Designing a minibinder against DNA adenine methylase

The target is DNA adenine methylase from Xenorhabdus doucetiae, or possibly one domain of it. The site considered here is formed by several helices and their neighboring loops.

Target sequence: PHLPAGQRLVEPFAGSCAVMMNTDYPSYLVADVNTDLINFYWFVVNFPELVIAEGEWLFRRNNKLDYYWFRGAFNGNGCEKRPDFKVINGWQAYYSVREMLADSQKRTYSNACNAGHVWGWQAFWFLYLNRHGFNGLCRYNAAGEFNVPYGKYKQVYFPDAEIRAFSEKARNADILNLEWQDTLSRVDYGDVVYCDPPYLGTFSQYHQSVFSQADHEALAADLYALNVHLGVPVTVS

Starting binder, 74 residues: NKVDDLFQEILPLMRKKIKEANEKNDDKALQKLMILGFRLFKLGFDYEDKVEEGEDTEEIEKKLEKLKKEIEKV

Predicted complex (target, then binder):
Amino acid sequence: PHLPAGQRLVEPFAGSCAVMMNTDYPSYLVADVNTDLINFYWFVVNFPELVIAEGEWLFRRNNKLDYYWFRGAFNGNGCEKRPDFKVINGWQAYYSVREMLADSQKRTYSNACNAGHVWGWQAFWFLYLNRHGFNGLCRYNAAGEFNVPYGKYKQVYFPDAEIRAFSEKARNADILNLEWQDTLSRVDYGDVVYCDPPYLGTFSQYHQSVFSQADHEALAADLYALNVHLGVPVTVS
Amino acid sequence: NKVDDLFQEILPLMRKKIKEANEKNDDKALQKLMILGFRLFKLGFDYEDKVEEGEDTEEIEKKLEKLKKEIEKV
Repeated sequence: PHLPAGQRLVEPFAGSCAVMMNTDYPSYLVADVNTDLINFYWFVVNFPELVIAEGEWLFRRNNKLDYYWFRGAFNGNGCEKRPDFKVINGWQAYYSVREMLADSQKRTYSNACNAGHVWGWQAFWFLYLNRHGFNGLCRYNAAGEFNVPYGKYKQVYFPDAEIRAFSEKARNADILNLEWQDTLSRVDYGDVVYCDPPYLGTFSQYHQSVFSQADHEALAADLYALNVHLGVPVTVS
Repeated sequence: NKVDDLFQEILPLMRKKIKEANEKNDDKALQKLMILGFRLFKLGFDYEDKVEEGEDTEEIEKKLEKLKKEIEKV
């Protein structure tokens, strides 16, 4: 609870953004390599009531069949390999909106949110899958597909209050899809850095990669340099 | 049937509006079309649920007609 004073808290491994939500810095730079996570945060910040309305509809569909249909759609695989099931009109609507998102990304992607994807479907399904999946895991296979099995919970809490709180808190935050090296390159005088990197040598199914000994050593060197040369306080979890 | 006919009318309209909004870089129109797309997606699932359960689909037909008009106005 005794993080150093500063003008901006920088988190290169943002994850749940628990530190941002439980501190009171004037501003924040929070970043993560998980594109799905950052896309979800973008929708929470910019369209919290839409996330809530669409999320509540999805959360009422707590059953095995719908879970795996939406997981397949989220991954881009299942819908294309199941052409003959009864929910054709819903899937035709899905493909039309998916085409809209792809075209929008190609034509409007040059804005300040270059790392993010403006994909409402992906954002709402991300929340749904993370809350209805086994143990609440956010996990991907080596091919980058979300692979958590259905969690079989009888009831799943919908986090409307948390969504609204995040949207309000994030008014003073830059939320970016960046690798940690790029995030650290943006650190300046007056910043405070908080790092919670993955464990050494463990395949991070969340990050779809291994955070190696070399990665840990490079991180430590960069943090040391920021502390020594810019006077930036650094906390490593 | 009428619901299937409405879906077949709405999908090309949706595609046309998305194409027009993209060509104009009209982000507000794209946002509206995204929201209307979610309503269309949900109506597709709700319709299939009603058919599976043998229930009347008139409410879905009316919602689709209203949605079509909203898309036309974008």

All structures and outcomes here are computed predictions, untested by experiment. Each mutant is built from and compared with the reference, the best design so far. The first reference is the starting binder, which has no reliable placement on the target and so no assignable contacts.

Q: What happens with asparagine in place of the binder's Gln8 (helix 1) and arginine in place of Phe41 (helix 2)?

A: The mutant underperforms in silico and is dropped. It finds no settled position, so contacts cannot explain why.

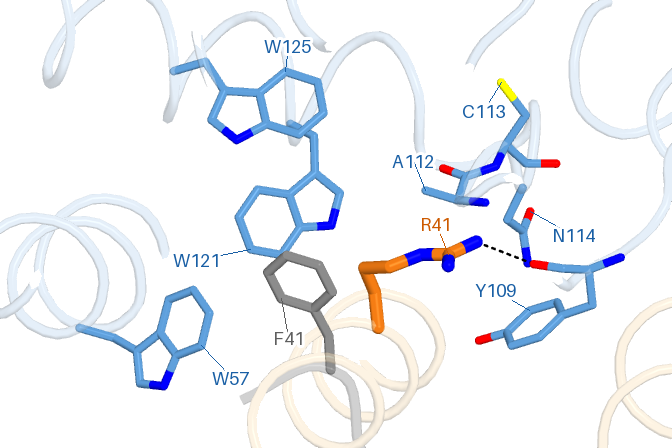
Arginine (orange) in place of Phe41 (gray), with target residues in blue, including Trp57, Trp121 and Trp125. Only one of the repeated predictions is pictured each time, with dashes for its possible hydrogen bonds; the text counts only contacts that most of the models share.

Q: What about asparagine in place of Arg15 (helix 1), with histidine for Phe41 and tyrosine for Phe45 (helix 2)?

A: The predicted effect is negative, and the reference stays. The placement is still too uncertain to suggest a cause.

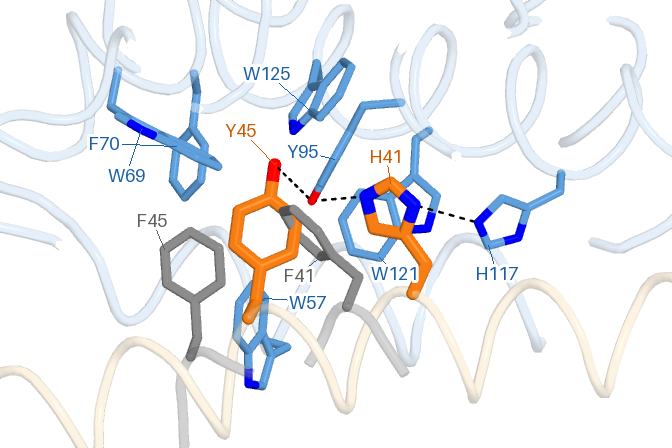
Tyrosine for Phe45 and histidine for Phe41, with target Trp57, Trp69 and Phe70.

Q: Suppose tyrosine in place of Phe45 comes instead with valine for Ile18 (helix 1) and lysine for Ile35 (helix 2)?

A: This mutant also underperforms in silico and is discarded, with no dependable interface to interpret.

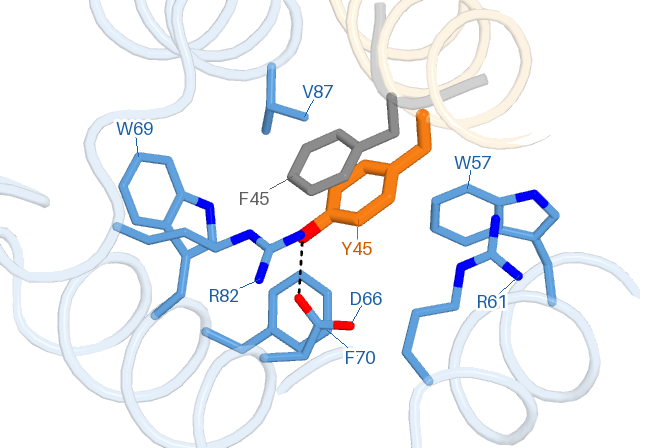
Tyrosine for Phe45, with target Trp57, Arg61 and Trp69.

Q: How does the binder fare with leucine in place of Phe7 and aspartate for Asn22 (helix 1), plus arginine for Glu48 (helix 2)?

A: The predicted effect is about neutral. The binder's position remains unresolved, and the reference is unchanged.

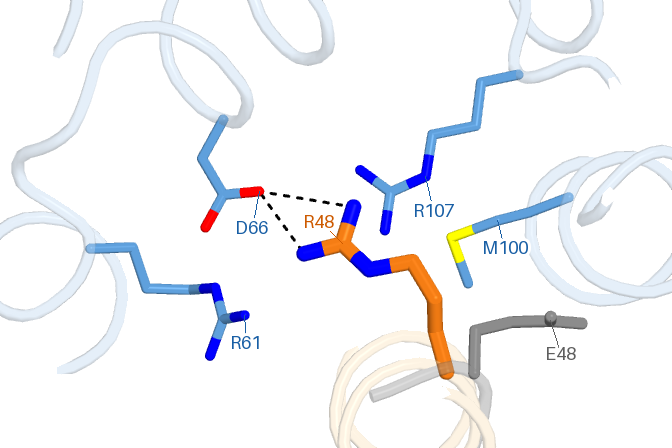
Arginine for Glu48, with the old binder overlaid on the new pose, alongside target Arg61, Asp66, Met100 and Arg107.

Q: What follows from aspartate in place of loop residue Asn25, with arginine for Met34 and alanine for Gly44 (helix 2)?

A: The set is predicted to diminish binding and is dropped. Again, no trustworthy contacts offer a reason.

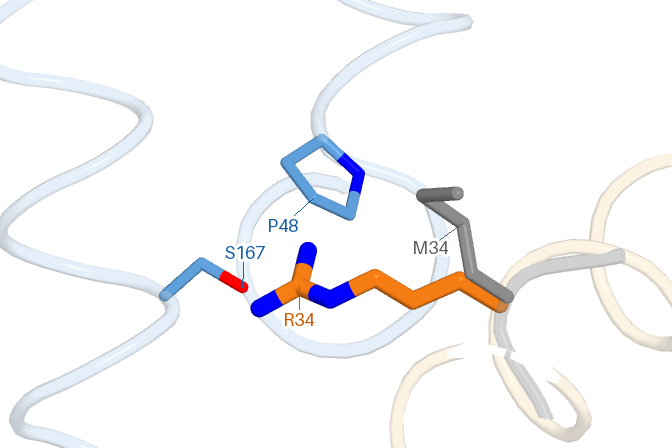
Arginine for Met34, with the old binder overlaid on the new pose, alongside target Pro48 and Ser167.

Q: What about glutamine in place of Asp4 (helix 1) and asparagine in place of Glu52 (helix 2)?

A: This mutant far outperforms the start in silico and becomes the reference, now with a well-defined position. Gln4 rests against target Val87, while Asn52 touches target Lys86 and hydrogen-bonds to the backbone of target Asp84. Removing negative charges may ease the approach to this loop, which has both acidic and nonpolar residues, though neither replacement can be credited alone.

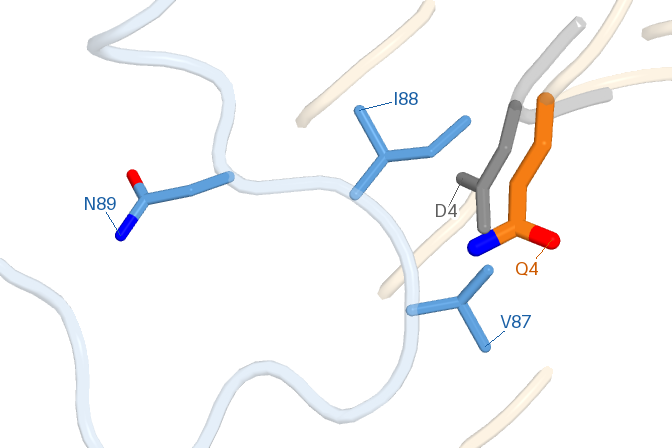
Glutamine for Asp4, with target Val87, Ile88 and Asn89.

Q: Binder Gln4 touches target Val87. On helix 2, Glu48 hydrogen-bonds to the target backbone from Lys86 to Ile88, and Asp49 forms a salt bridge with target Arg61. What happens with glutamate in place of Gln4, aspartate for Glu48 and glutamate for Asp49?

A: The predicted effect is strongly negative, and the reference stays. The defined placement is lost. Restoring an acid at position 4 may contribute, but the replacements cannot be separated.

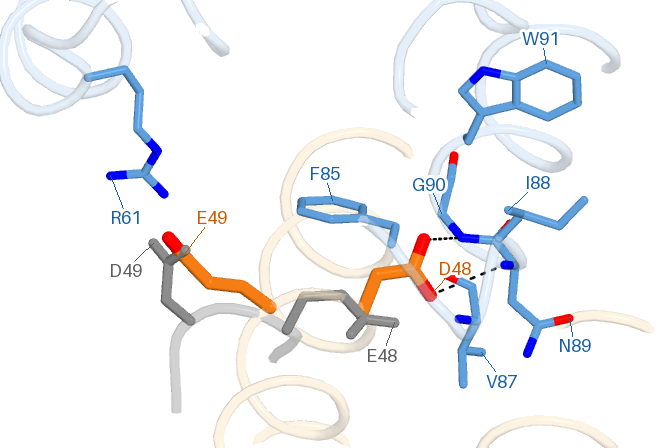
Aspartate for Glu48 and glutamate for Asp49, with target Arg61, Phe85, Val87 and Asn89.

Q: On helix 2, Phe45 nestles among target Trp57, Trp69, Phe70 and Phe85, while binder Glu48 and Val51 meet the target loop around Lys86. What about leucine in place of Phe45, proline for Glu48 and threonine for Val51?

A: The mutant underperforms by a wide margin in silico and is discarded. It no longer docks reliably. Proline could distort the helix and cannot supply glutamate's hydrogen bonds, and leucine may underfill the aromatic pocket.

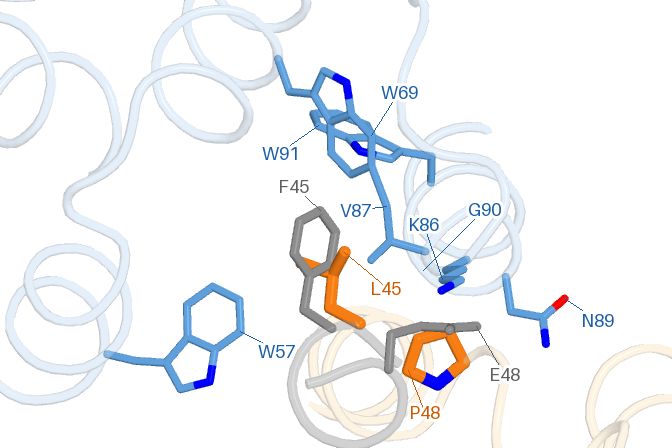
Leucine for Phe45 and proline for Glu48, with target Trp57, Trp69, Lys86 and Val87.

Q: Binder Ile18 touches target Met100 and Leu101, Met34 meets target Trp119, and Phe41 lies against target Trp57, Trp69, Phe70 and Tyr94. What follows from phenylalanine in place of Ile18, histidine for Met34 and tryptophan for Phe41?

A: Together they are predicted to diminish binding sharply, and none is kept. The placement becomes uncertain, perhaps because bulkier rings crowd spaces that were already filled.

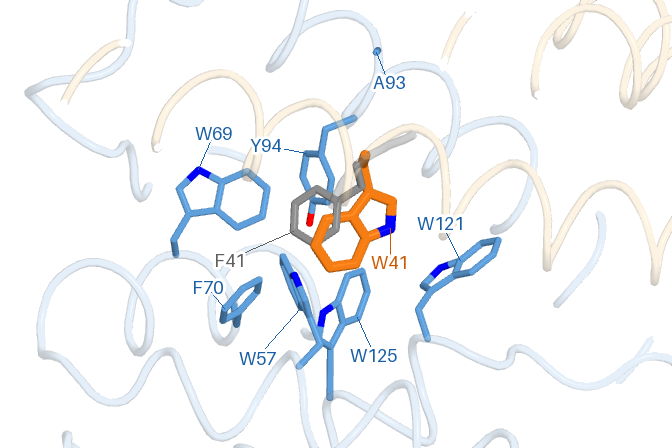
Tryptophan for Phe41, with target Trp57, Trp69, Phe70 and Tyr94.

Q: Binder Asn25 hydrogen-bonds to target Arg107, Phe45 occupies the aromatic pocket, and Asp49 pairs with target Arg61. What about glycine in place of Asn25, tryptophan for Phe45 and glutamate for Asp49?

A: The predicted effect is positive, and all three enter the reference. Trp45 keeps the aromatic neighbors and reaches target Arg82. Glu49 preserves the salt bridge, despite lying near target Asp66, and binder Asp46 now also pairs with Arg61. Gly25 makes no lasting contact. Fuller occupation of the pocket may outweigh the lost hydrogen bond, although tryptophan is not tested alone.

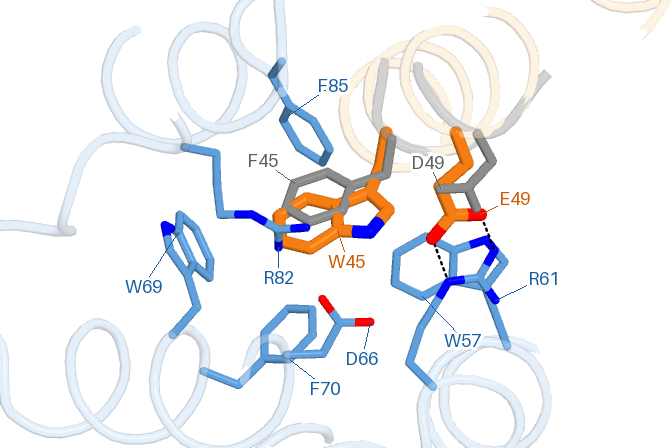
Tryptophan for Phe45 and glutamate for Asp49, with target Trp57, Arg61, Asp66 and Arg82.

Q: Gln31, on helix 2, leans on target Phe47. What does phenylalanine in place of Gln31 do?

A: It is predicted to boost binding and is carried forward. Phe31 contacts both Phe43 and Phe47 of the target, and binder Met34 gains contact with target Gly120 and Trp121, including a backbone hydrogen bond. This lone replacement earns the credit, probably because a nonpolar ring suits the aromatic patch better than an amide.

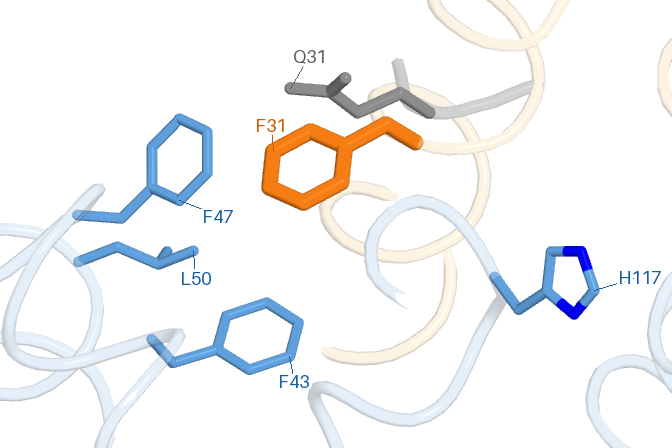
Phenylalanine for Gln31, with target Phe43, Phe47, Leu50 and His117.

Q: Binder Phe41 now sits among target Trp57, Trp69, Phe70, Tyr94 and Trp125. What about glycine in its place?

A: The mutant greatly underperforms in silico, so Phe41 stays. Gly41 only grazes Tyr94. Removing the ring likely leaves a cavity in the aromatic cluster, and glycine may also loosen the helix.

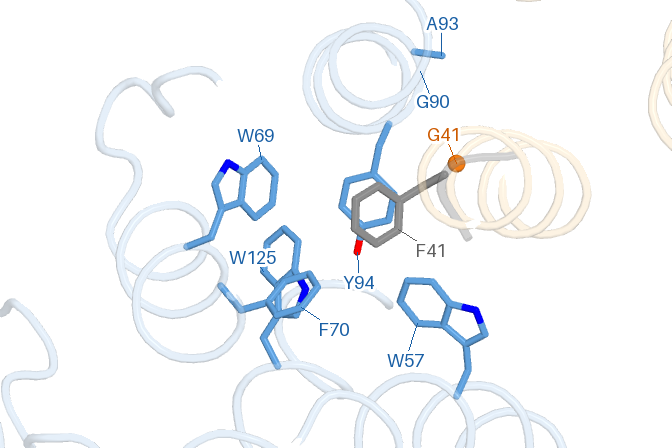
Glycine for Phe41, with target Trp57, Trp69, Phe70, Tyr94 and Trp125.

Q: Binder Phe7 touches target Asn89, Met34 contacts target Phe43, Gly120 and Trp121, and Asn52 hydrogen-bonds to the target's Asp84 backbone. What happens with glutamine in place of Phe7, serine for Met34 and tyrosine for Asn52?

A: The predicted effect is large and negative, leaving the reference unchanged. Gln7 merely brushes the target. Ser34 retains the backbone hydrogen bond to Trp121 but trades methionine's packing for contact with target Leu101, and Tyr52 touches Asp84 without the hydrogen bond. Any of these losses could matter.

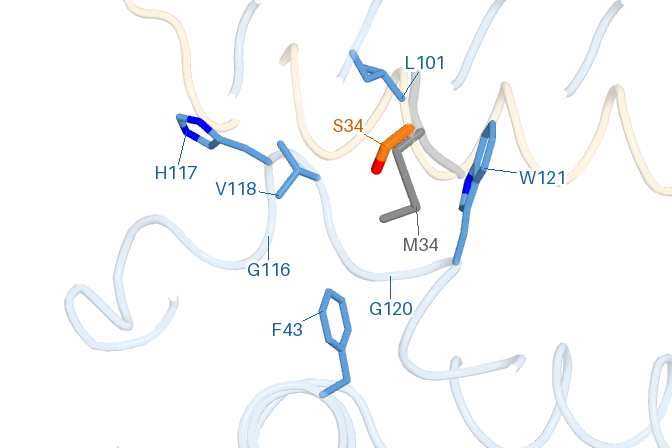
Serine for Met34, with target Phe43, Leu101, Gly120 and Trp121.

Q: Binder Phe31 and Trp45 occupy their aromatic patches, and Lys42, between them on helix 2, forms a salt bridge with target Glu54. What about glutamine in place of Phe31, arginine for Lys42 and phenylalanine for Trp45?

A: This combination is predicted to diminish binding greatly and is dropped. Arg42 keeps the salt bridge, but Gln31 loses target Phe43, Phe45 loses target Asp66 and Arg82, and Met34 loses target Gly120 and Trp121. Undoing the earlier aromatic replacements is the likelier cause, though arginine is not cleared.

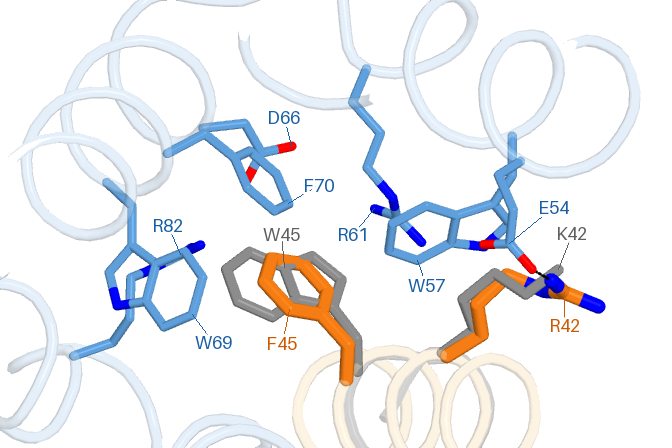
Phenylalanine for Trp45 and arginine for Lys42, with target Glu54, Trp57, Trp69 and Arg82.

Q: Binder Ile18 meets target Met100 and Leu101, Gly25 skims target Arg107, and Glu48 hydrogen-bonds to the target backbone from Lys86 to Ile88. What follows from valine in place of Ile18, glutamine for Gly25 and aspartate for Glu48?

A: The mutant outperforms the reference in silico and replaces it. Val18 and Gln25 keep much the same contacts, while Asp48 shifts its hydrogen bonds to target Asn89 and Gly90. Binder Arg15 gains a salt bridge with target Glu99. The shorter acid may seat the binder better, but its effect is not isolated. Both Asp48 and Glu49 appeared in an earlier losing mutant, so a poor combination need not condemn each member.

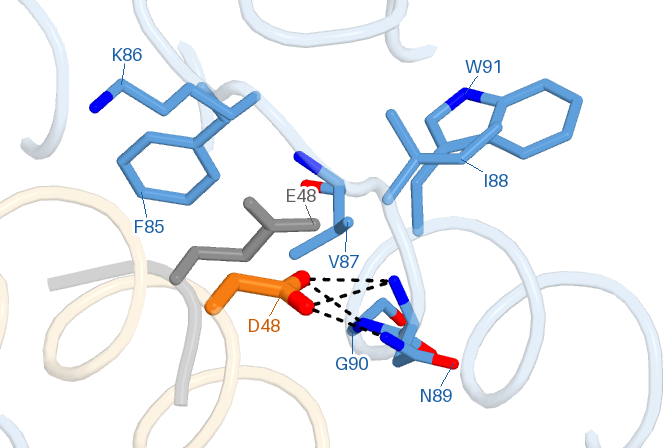
Aspartate for Glu48, with target Phe85, Val87, Ile88, Asn89 and Gly90.

This last mutant is the best overall and far outperforms the start in silico. Its replacements are Gln4, Val18, Gln25, Phe31, Trp45, Asp48, Glu49 and Asn52.

Final sequence: NKVQDLFQEILPLMRKKVKEANEKQDDKALFKLMILGFRLFKLGWDYDEKVNEGEDTEEIEKKLEKLKKEIEKV

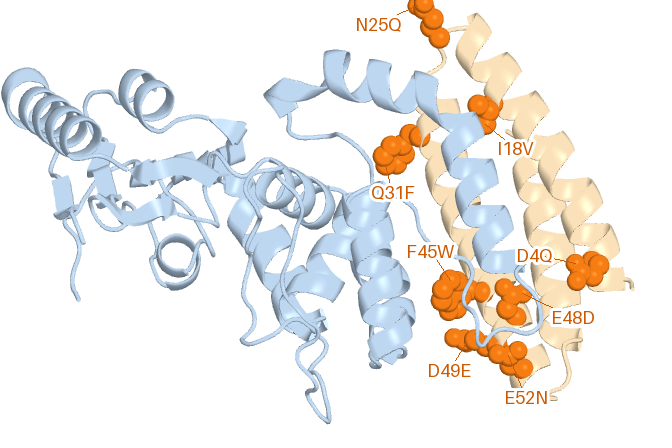
The final complex, with the target pale blue, the binder pale orange and side chains that differ from the start as orange spheres.

The predictions favor a binder whose second helix lays large nonpolar side chains along the target's aromatic surface. Phe31 and Phe41 have the clearest support, while Met34 and Trp45 are supported by combined replacements. Polar partners line the edge: Lys42 for target Glu54, acids at 46 and 49 for target Arg61, and Asp48 and Asn52 for the target backbone between Asp84 and Gly90. On helix 1, nonpolar Leu11, Met14 and Val18 cover target Met100, and Arg15 pairs with target Glu99.

The predictions disfavor glycine at 41 and glutamine at 31. With less certainty, because these came with other replacements, they argue against an acid at 4 or 52, polar residues at 34, tryptophan at 41, smaller side chains at 45 and proline at 48.